# Fitting a Minibinder to Recombination Endonuclease VII

A tyrosine stood in a loop of the target, recombination endonuclease VII, offering both a ring to pack against and a hydroxyl for hydrogen bonding. Around it lay the second and third helices of a 65-residue minibinder. All structures and changes in binding described here were computed, not measured at the bench.

Target sequence: MTNVSRKKSSEVGDKDTKVCRLCGVEKPISEFYFRKDSGHYRSECKECLRKLSSFKKTGWTPEDYEEAYIKQDGKCAICGCKLNSSRYTRFAGDHDHRTGKLRGLLCTNCNTALGLFKDSIERLEMAKRYLIEHSSV

Starting binder: MTKRELAKKIWEEFLKYGNISEEEIEDLMEEEIENFSEEEFELFLEVMEYLFNDIPSFMDVLYNQ

Here is the predicted structure of the unmutated complex.
Amino acid sequence: MTNVSRKKSSEVGDKDTKVCRLCGVEKPISEFYFRKDSGHYRSECKECLRKLSSFKKTGWTPEDYEEAYIKQDGKCAICGCKLNSSRYTRFAGDHDHRTGKLRGLLCTNCNTALGLFKDSIERLEMAKRYLIEHSSV
Amino acid sequence: MTKRELAKKIWEEFLKYGNISEEEIEDLMEEEIENFSEEEFELFLEVMEYLFNDIPSFMDVLYNQ
Repeated sequence: MTNVSRKKSSEVGDKDTKVCRLCGVEKPISEFYFRKDSGHYRSECKECLRKLSSFKKTGWTPEDYEEAYIKQDGKCAICGCKLNSSRYTRFAGDHDHRTGKLRGLLCTNCNTALGLFKDSIERLEMAKRYLIEHSSV
Repeated sequence: MTKRELAKKIWEEFLKYGNISEEEIEDLMEEEIENFSEEEFELFLEVMEYLFNDIPSFMDVLYNQ
């Protein structure tokens, strides 16, 4: 048995790096979550964990995303806007919660709007009628 | 911390700063996240996914669970 102590992960400085075990990319330590109970940084980078969570919950693979992005000409499927590079770097992958079917890529605003209307065609139709009735056009 | 309690905390930060990004929420909650149990950490990832990519599920967590 060796007496060599190992440096604990909690002793790693802010300028240190770690290789993400999911993407294999060497990243600044700030790209990893720290666990106080173990004293270690997690081996998966924040970006990979966000992607994994997104794909697990929605069923959008990276391949599905790329295909839809090209089909939609890089635009939101509802409003036609392009990505705002300063705040949002990708569209949300929308799916039908009832069937699990992938629908399309939406900007945050359109995705949120559908969710607030509970994906209800009836509610959206009534909202459309409301705006028409209270519009000068 | 329960899933609902976690969603409420995240929602408060999201509203306070005007639709902030995932990264900004992670920065604001860094100390809390570092102290999460494994169960809480999995809930955190799930709730964040709901907020940014599945609003109906997020609202269900917030108001119906």

That tyrosine, Y33, met the binder's E26, I33, F41 and F44. Nearby, binder E26 formed a salt bridge with target R50, and binder E38 with target R35 and R42. Further along the chain, a loop and the fourth helix reached target H97 and G115. Each trial mutated the best binder so far, called the working design, and was judged against it.

## Trial 1: E49A

Under E49A, predicted binding was better. In helix 3, the glutamate had rested against target S53, S54 and K57 and hydrogen-bonded to the S54 backbone. Alanine kept S53 and K57, while binder N53 took over the contact with target S54 and binder F14 reached target T108. A smaller side chain may have let the helix settle more comfortably. The mutation was kept.

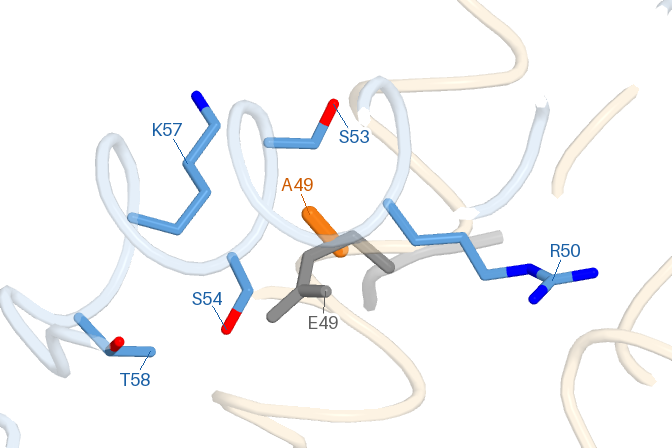
E49A beside target S53, S54 and K57, with the old side chain gray, the new one orange and target residues blue. Here and below, any dashes link polar atoms that lie close in one sampled model; a bond that most other predictions lack is treated as absent in the text.

## Trial 2: I55M/P56Y

Per the model, binding moved sharply upward after I55M/P56Y. In helix 4, methionine covered the same target residues as isoleucine: N111, T112 and G115. Proline had met only target D119, whereas tyrosine also reached H97 and K118. Elsewhere, binder N53 let go of target S54 and T58. The broad aromatic ring offered a plausible explanation for the gain, although neither mutation was tested alone. Both were carried forward.

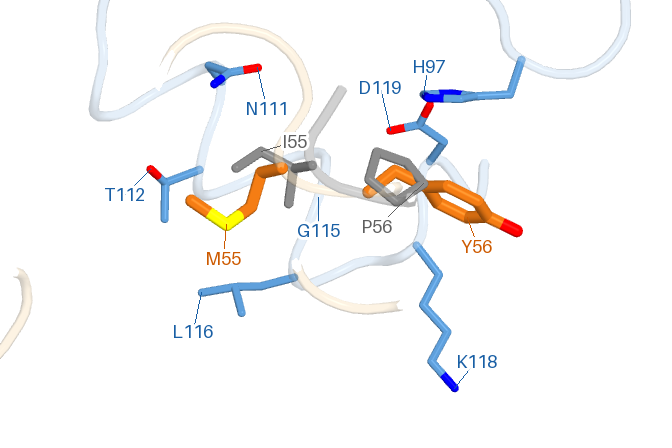
I55M/P56Y among target H97, N111, T112, G115, K118 and D119.

## Trial 3: I10M

Applied to this binder, I10M was predicted to benefit binding. Neither residue at this helix 1 position made lasting contact with the target, so the interface did not explain the gain. M10 joined the working design.

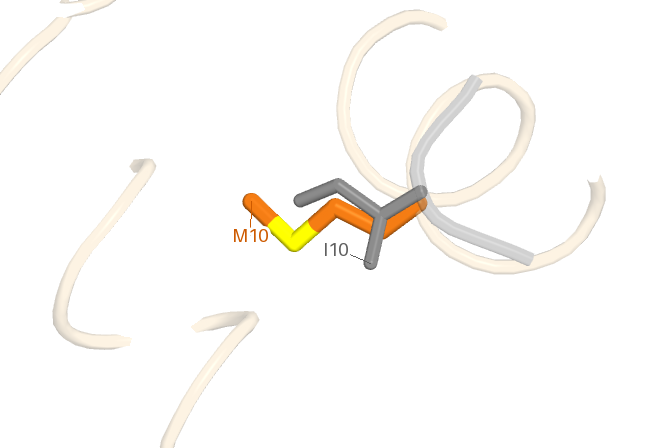
I10M, with no target residue near enough to draw.

## Trial 4: N19M/I25L/L43F

Binding was modelled for N19M/I25L/L43F, which hurt it severely. In the loop after helix 1, N19 had made a backbone hydrogen bond with target R87, leaned on T108 and hydrogen-bonded to N109. Binder I25 and L43, in helices 2 and 3, had no regular target partners. The variant could not be placed reliably, leaving its new contacts unknown, and it was dropped.

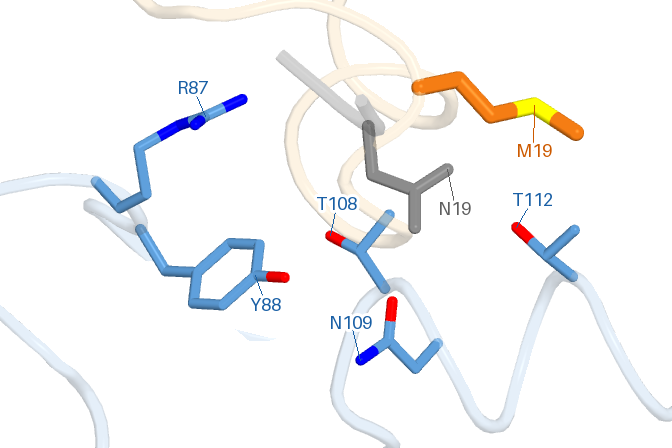
N19M near target R87, T108 and N109, with the variant laid onto the earlier pose.

## Trial 5: N19M/V47L

For N19M/V47L, the computed consequence was much worse binding. V47, in helix 3, had made no persistent target contact, while the polar side chain of N19 was again replaced. No dependable complex emerged. Suspicion fell on the mutation shared with the previous trial, and the working design stood.

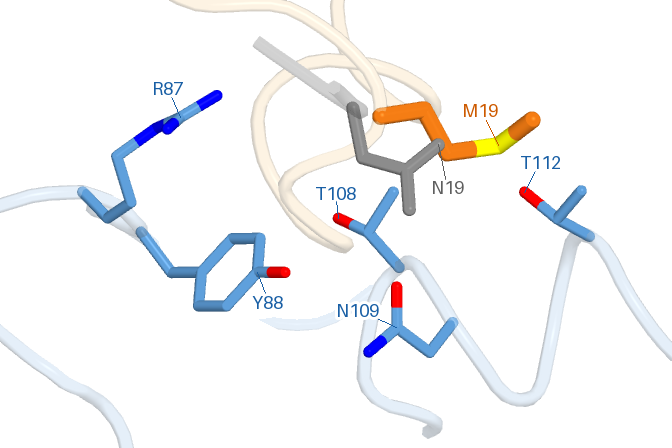
N19M from N19M/V47L, superposed on the earlier pose beside target R87, T108 and N109.

## Trial 6: N19M/L43F

N19M/L43F greatly weakened predicted affinity. The binder's position was again uncertain, which showed that I25L had not been necessary for the loss in trial 4. Of the two residues replaced, only N19 had steadily engaged the target. Neither mutation was retained.

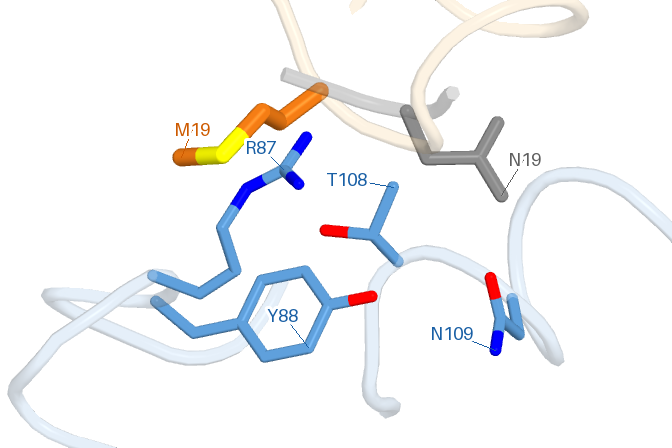
N19M from N19M/L43F, overlaid on the earlier pose near target R87, Y88, T108 and N109.

## Trial 7: L6I/N19M

Under L6I/N19M, predicted binding was far worse. L6I was a conservative exchange in helix 1 at a position without stable target contacts, making the loop mutation the likelier cause. The model found no convincing placement, and the pair was discarded.

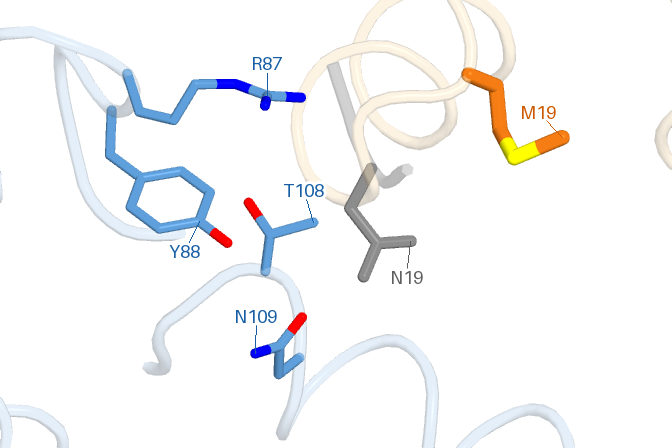
N19M from L6I/N19M, set onto the earlier pose beside target R87, Y88, T108 and N109.

## Trial 8: N19M

Per the model, binding fell steeply after N19M alone. This single change was enough to leave the complex poorly defined. In this working design, the loop may have depended on the hydrogen bond to target N109, which a methionine side chain could not readily replace. Asparagine stayed.

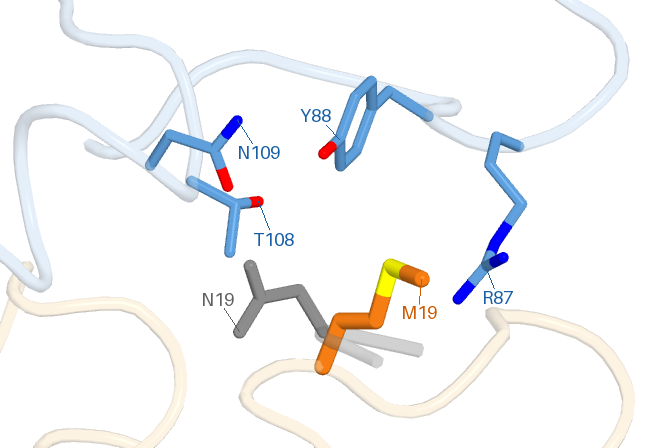
N19M alone, laid onto the earlier pose near target R87, Y88, T108 and N109.

## Trial 9: E23L/E38P/F41A

E23L/E38P/F41A was predicted to be highly detrimental to binding. In helix 3, proline gave up the salt bridges of E38 to target R35 and R42, and alanine lost the packing of F41 against target Y33, R42 and L49. Position 23, in helix 2, only grazed target R50 and T89 before and after. Losing charge pairing and aromatic packing together probably outweighed new contacts from binder S21 to target R87 and Y88. The variant was rejected.

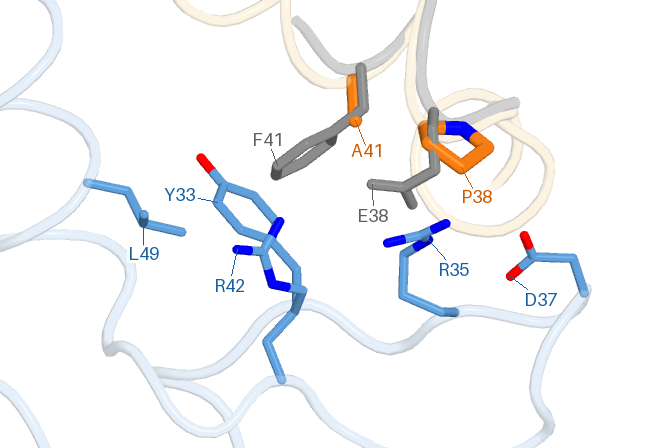
F41A and E38P with target Y33, R35, D37, R42 and L49.

## Trial 10: G18Q/I20Y

When binding was modelled for G18Q/I20Y, it suffered badly. Both original loop residues had merely brushed target R87, and the variant had no trustworthy placement. The loop may have needed glycine's flexibility or lacked room for tyrosine, but the trial could not separate these possibilities. Both mutations were set aside.

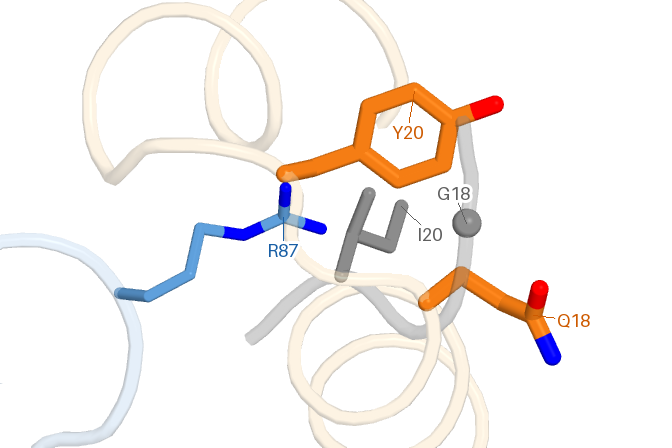
G18Q/I20Y near target R87, with the variant superposed on the earlier pose.

## Trial 11: E26D/D54S

The predicted consequence of E26D/D54S was a large loss of binding. In helix 2, aspartate still touched target Y33 but lacked glutamate's hydrogen bond to it and the salt bridge to R50, presumably because it was one carbon shorter. In the loop before helix 4, serine lost the hydrogen bond and packing that D54 had made with target H97. The binder shifted, shedding further hydrogen bonds to target R87, G93 and H97. Either mutation could have been responsible, and neither was kept.

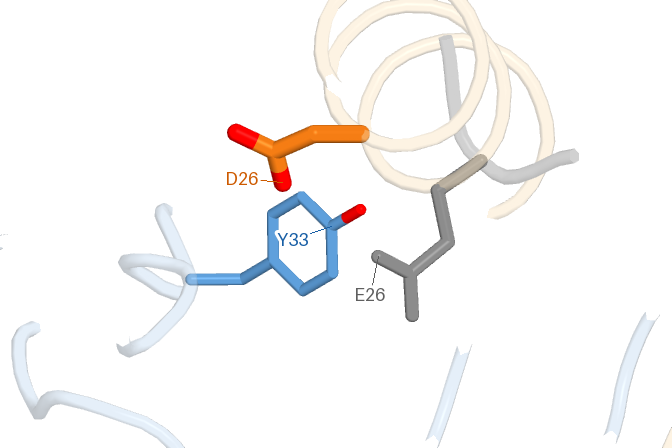
E26D beside target Y33, with the old binder laid onto the new pose.

## Trial 12: R4K/V47L/M48Q

R4K/V47L/M48Q improved predicted affinity. Positions 4 and 47, in helices 1 and 3, remained without steady target partners, and glutamine at 48 skimmed target Y33 and R50 as methionine had. Binder E23 gained packing against target R50, while binder F44 lost its contact with target Y33. These small rearrangements gave no clear explanation. All three mutations entered the working design.

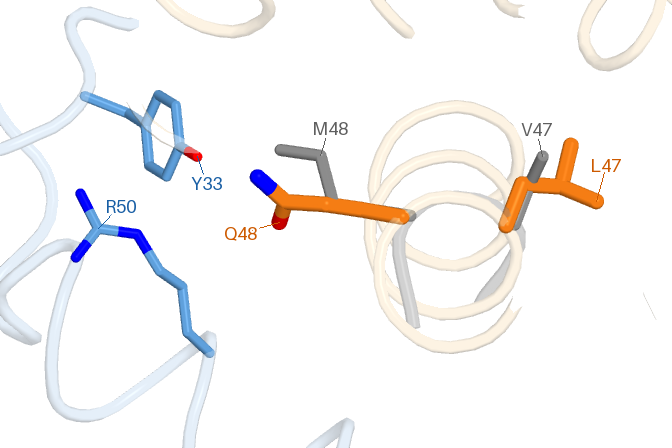
M48Q and V47L with target Y33 and R50.

## Trial 13: S57Q

Under S57Q, predicted binding was essentially unaffected. Serine in helix 4 had hydrogen-bonded to target H97, whereas glutamine made only glancing contact, suggesting that this particular bond contributed little. The working design kept serine.

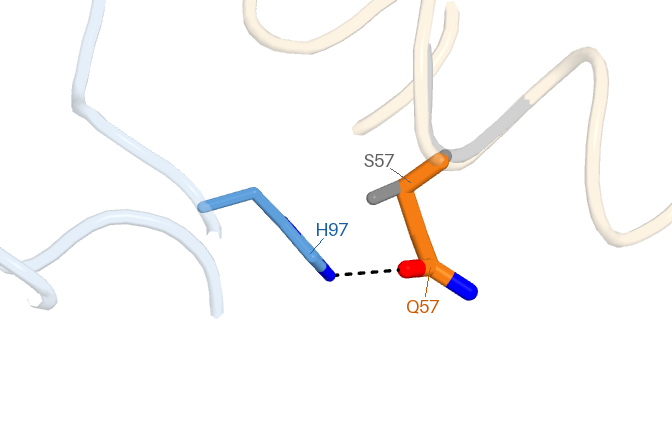
S57Q beside target H97.

## Trial 14: N19M/L28K

Per the model, binding moved upward after N19M/L28K. N19 had by now formed backbone hydrogen bonds with target R87 and Y88, along with its bond to N109. Methionine kept the Y88 bond and lay across target T108, N109 and T112, while binder G18 and S21 took up hydrogen bonds to target R87. Position 28, in helix 2, had no lasting target contact in either form.

The mutation that had sharply lowered predicted binding in trial 8 was thus accommodated in a different sequence. L28K, the intervening R4K/V47L/M48Q, or some combination may have allowed the loop to reseat, although V47L alone had not sufficed in trial 5. Both mutations were adopted.

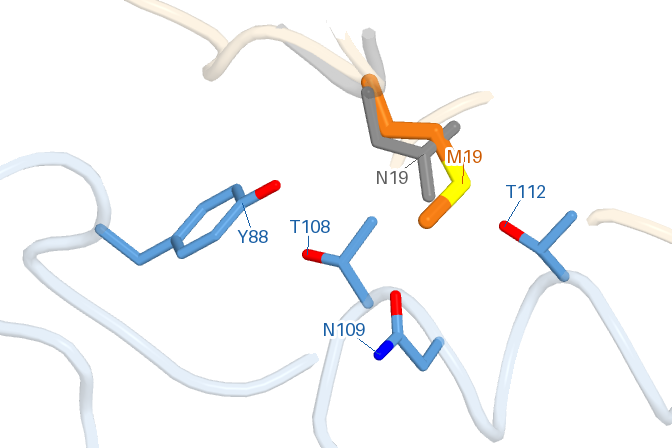
N19M with target Y88, T108, N109 and T112.

## Trial 15: E38Q

Applied to the working design, E38Q was predicted to damage binding severely. Glutamate had formed salt bridges with target R35 and R42, and with glutamine the binder could no longer be confidently positioned. Because the amide preserved size while removing charge, the result pointed to charge pairing as this position's main contribution. E38 remained.

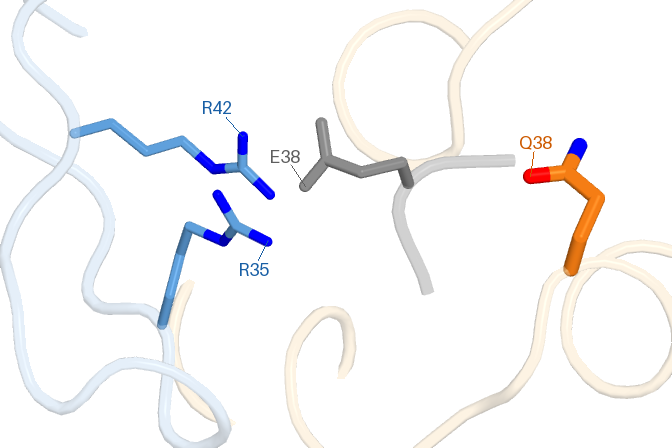
E38Q near target R35 and R42, with the variant overlaid on the earlier pose.

## Trial 16: E34K

Binding was computed for E34K, which hurt it greatly. In helix 2, glutamate had nestled against target F34 and K36 and shared a backbone hydrogen bond with K36. Lysine held none of these contacts, and the binder shifted, with M19 leaving target T112 and S21 leaving target R87. Repulsion from the target's basic R35 and K36 was a likely cause. The mutation was dropped.

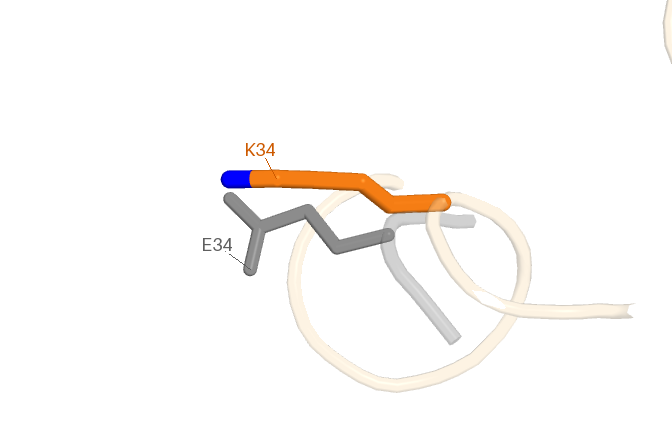
E34K, with the old binder laid onto the new pose and no target residue close enough to draw.

## Trial 17: Q48Y/D54L

With Q48Y/D54L, the modelled result was much poorer binding. Q48 had only lightly touched target Y33 and R50, but D54 had packed against target H95 and H97 and hydrogen-bonded to H97. No reliable arrangement was found for the variant. As in trial 11, removing the aspartate may have disrupted the histidine contact, though crowding by the new tyrosine was also possible. The working design was unchanged.

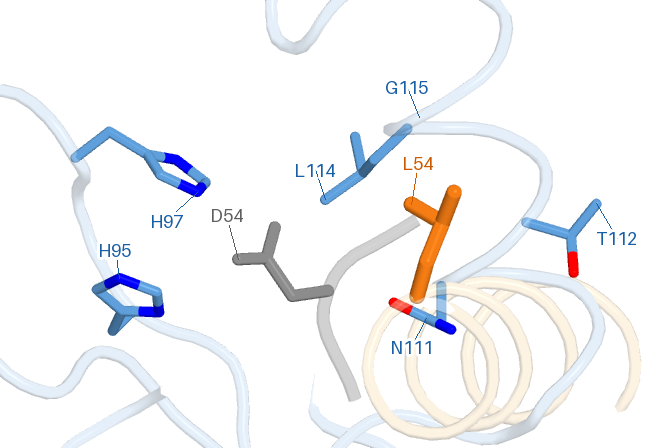
D54L near target H95, H97 and N111, with the variant set onto the earlier pose.

## Trial 18: D27E

D27E left predicted affinity about where it was. Aspartate in helix 2 had scarcely reached target K46, and glutamate made no consistent contact. A charge-preserving exchange at the rim apparently mattered little, and it was not adopted.

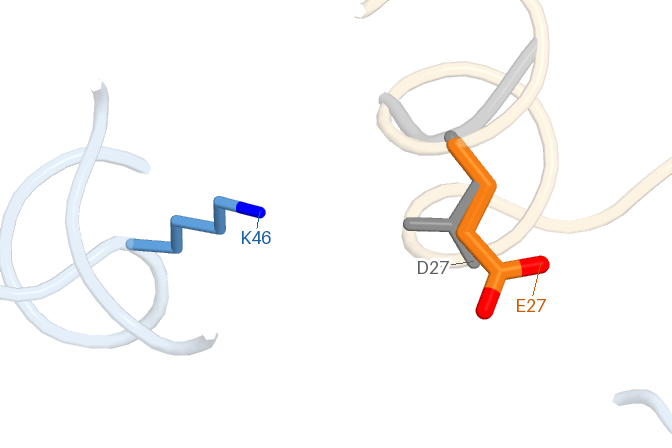
D27E beside target K46.

## What the target favored

The best design came from trial 14 and carried R4K/I10M/N19M/L28K/V47L/M48Q/E49A/I55M/P56Y. Its interface was modelled with confidence, and its predicted binding was far better than that of the starting binder.

Final binder: MTKKELAKKMWEEFLKYGMISEEEIEDKMEEEIENFSEEEFELFLELQAYLFNDMYSFMDVLYNQ

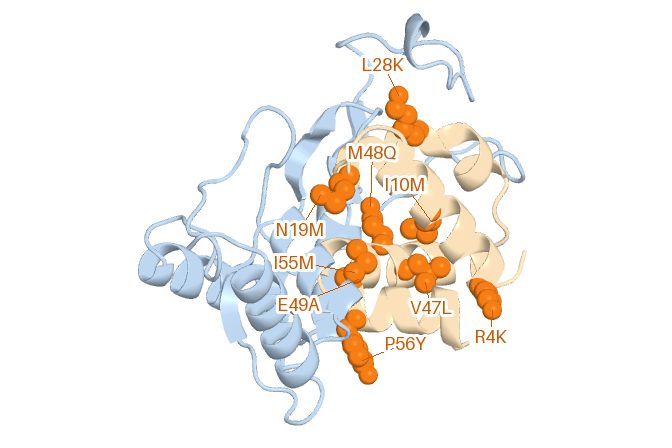
The whole final complex, with the target pale blue, the binder pale orange and side chains that differ from the start as orange spheres.

The predictions favored acidic side chains facing the target's basic surface, most clearly binder E38 against target R35 and R42. They also favored glutamate over lysine at binder position 34. Around target Y33, the preferred arrangement combined hydrophobic packing from binder I33, F41 and F44 with a glutamate at 26 long enough to reach target R50, although F41 and E26 were changed only alongside other residues.

Further along the binder, the predictions favored a small residue at 49 and, on evidence from combined mutations, aspartate at 54 beside the target's histidines, followed by methionine and an aromatic ring at 55 and 56. The loop facing target R87 and N109 depended on context: position 19 preferred asparagine in an earlier design and accepted methionine only after changes elsewhere. The models argued against neutralizing E38 or placing a positive charge at 34 and, less conclusively, against shortening E26, stripping away F41, replacing D54 or adding bulk at 18 and 20.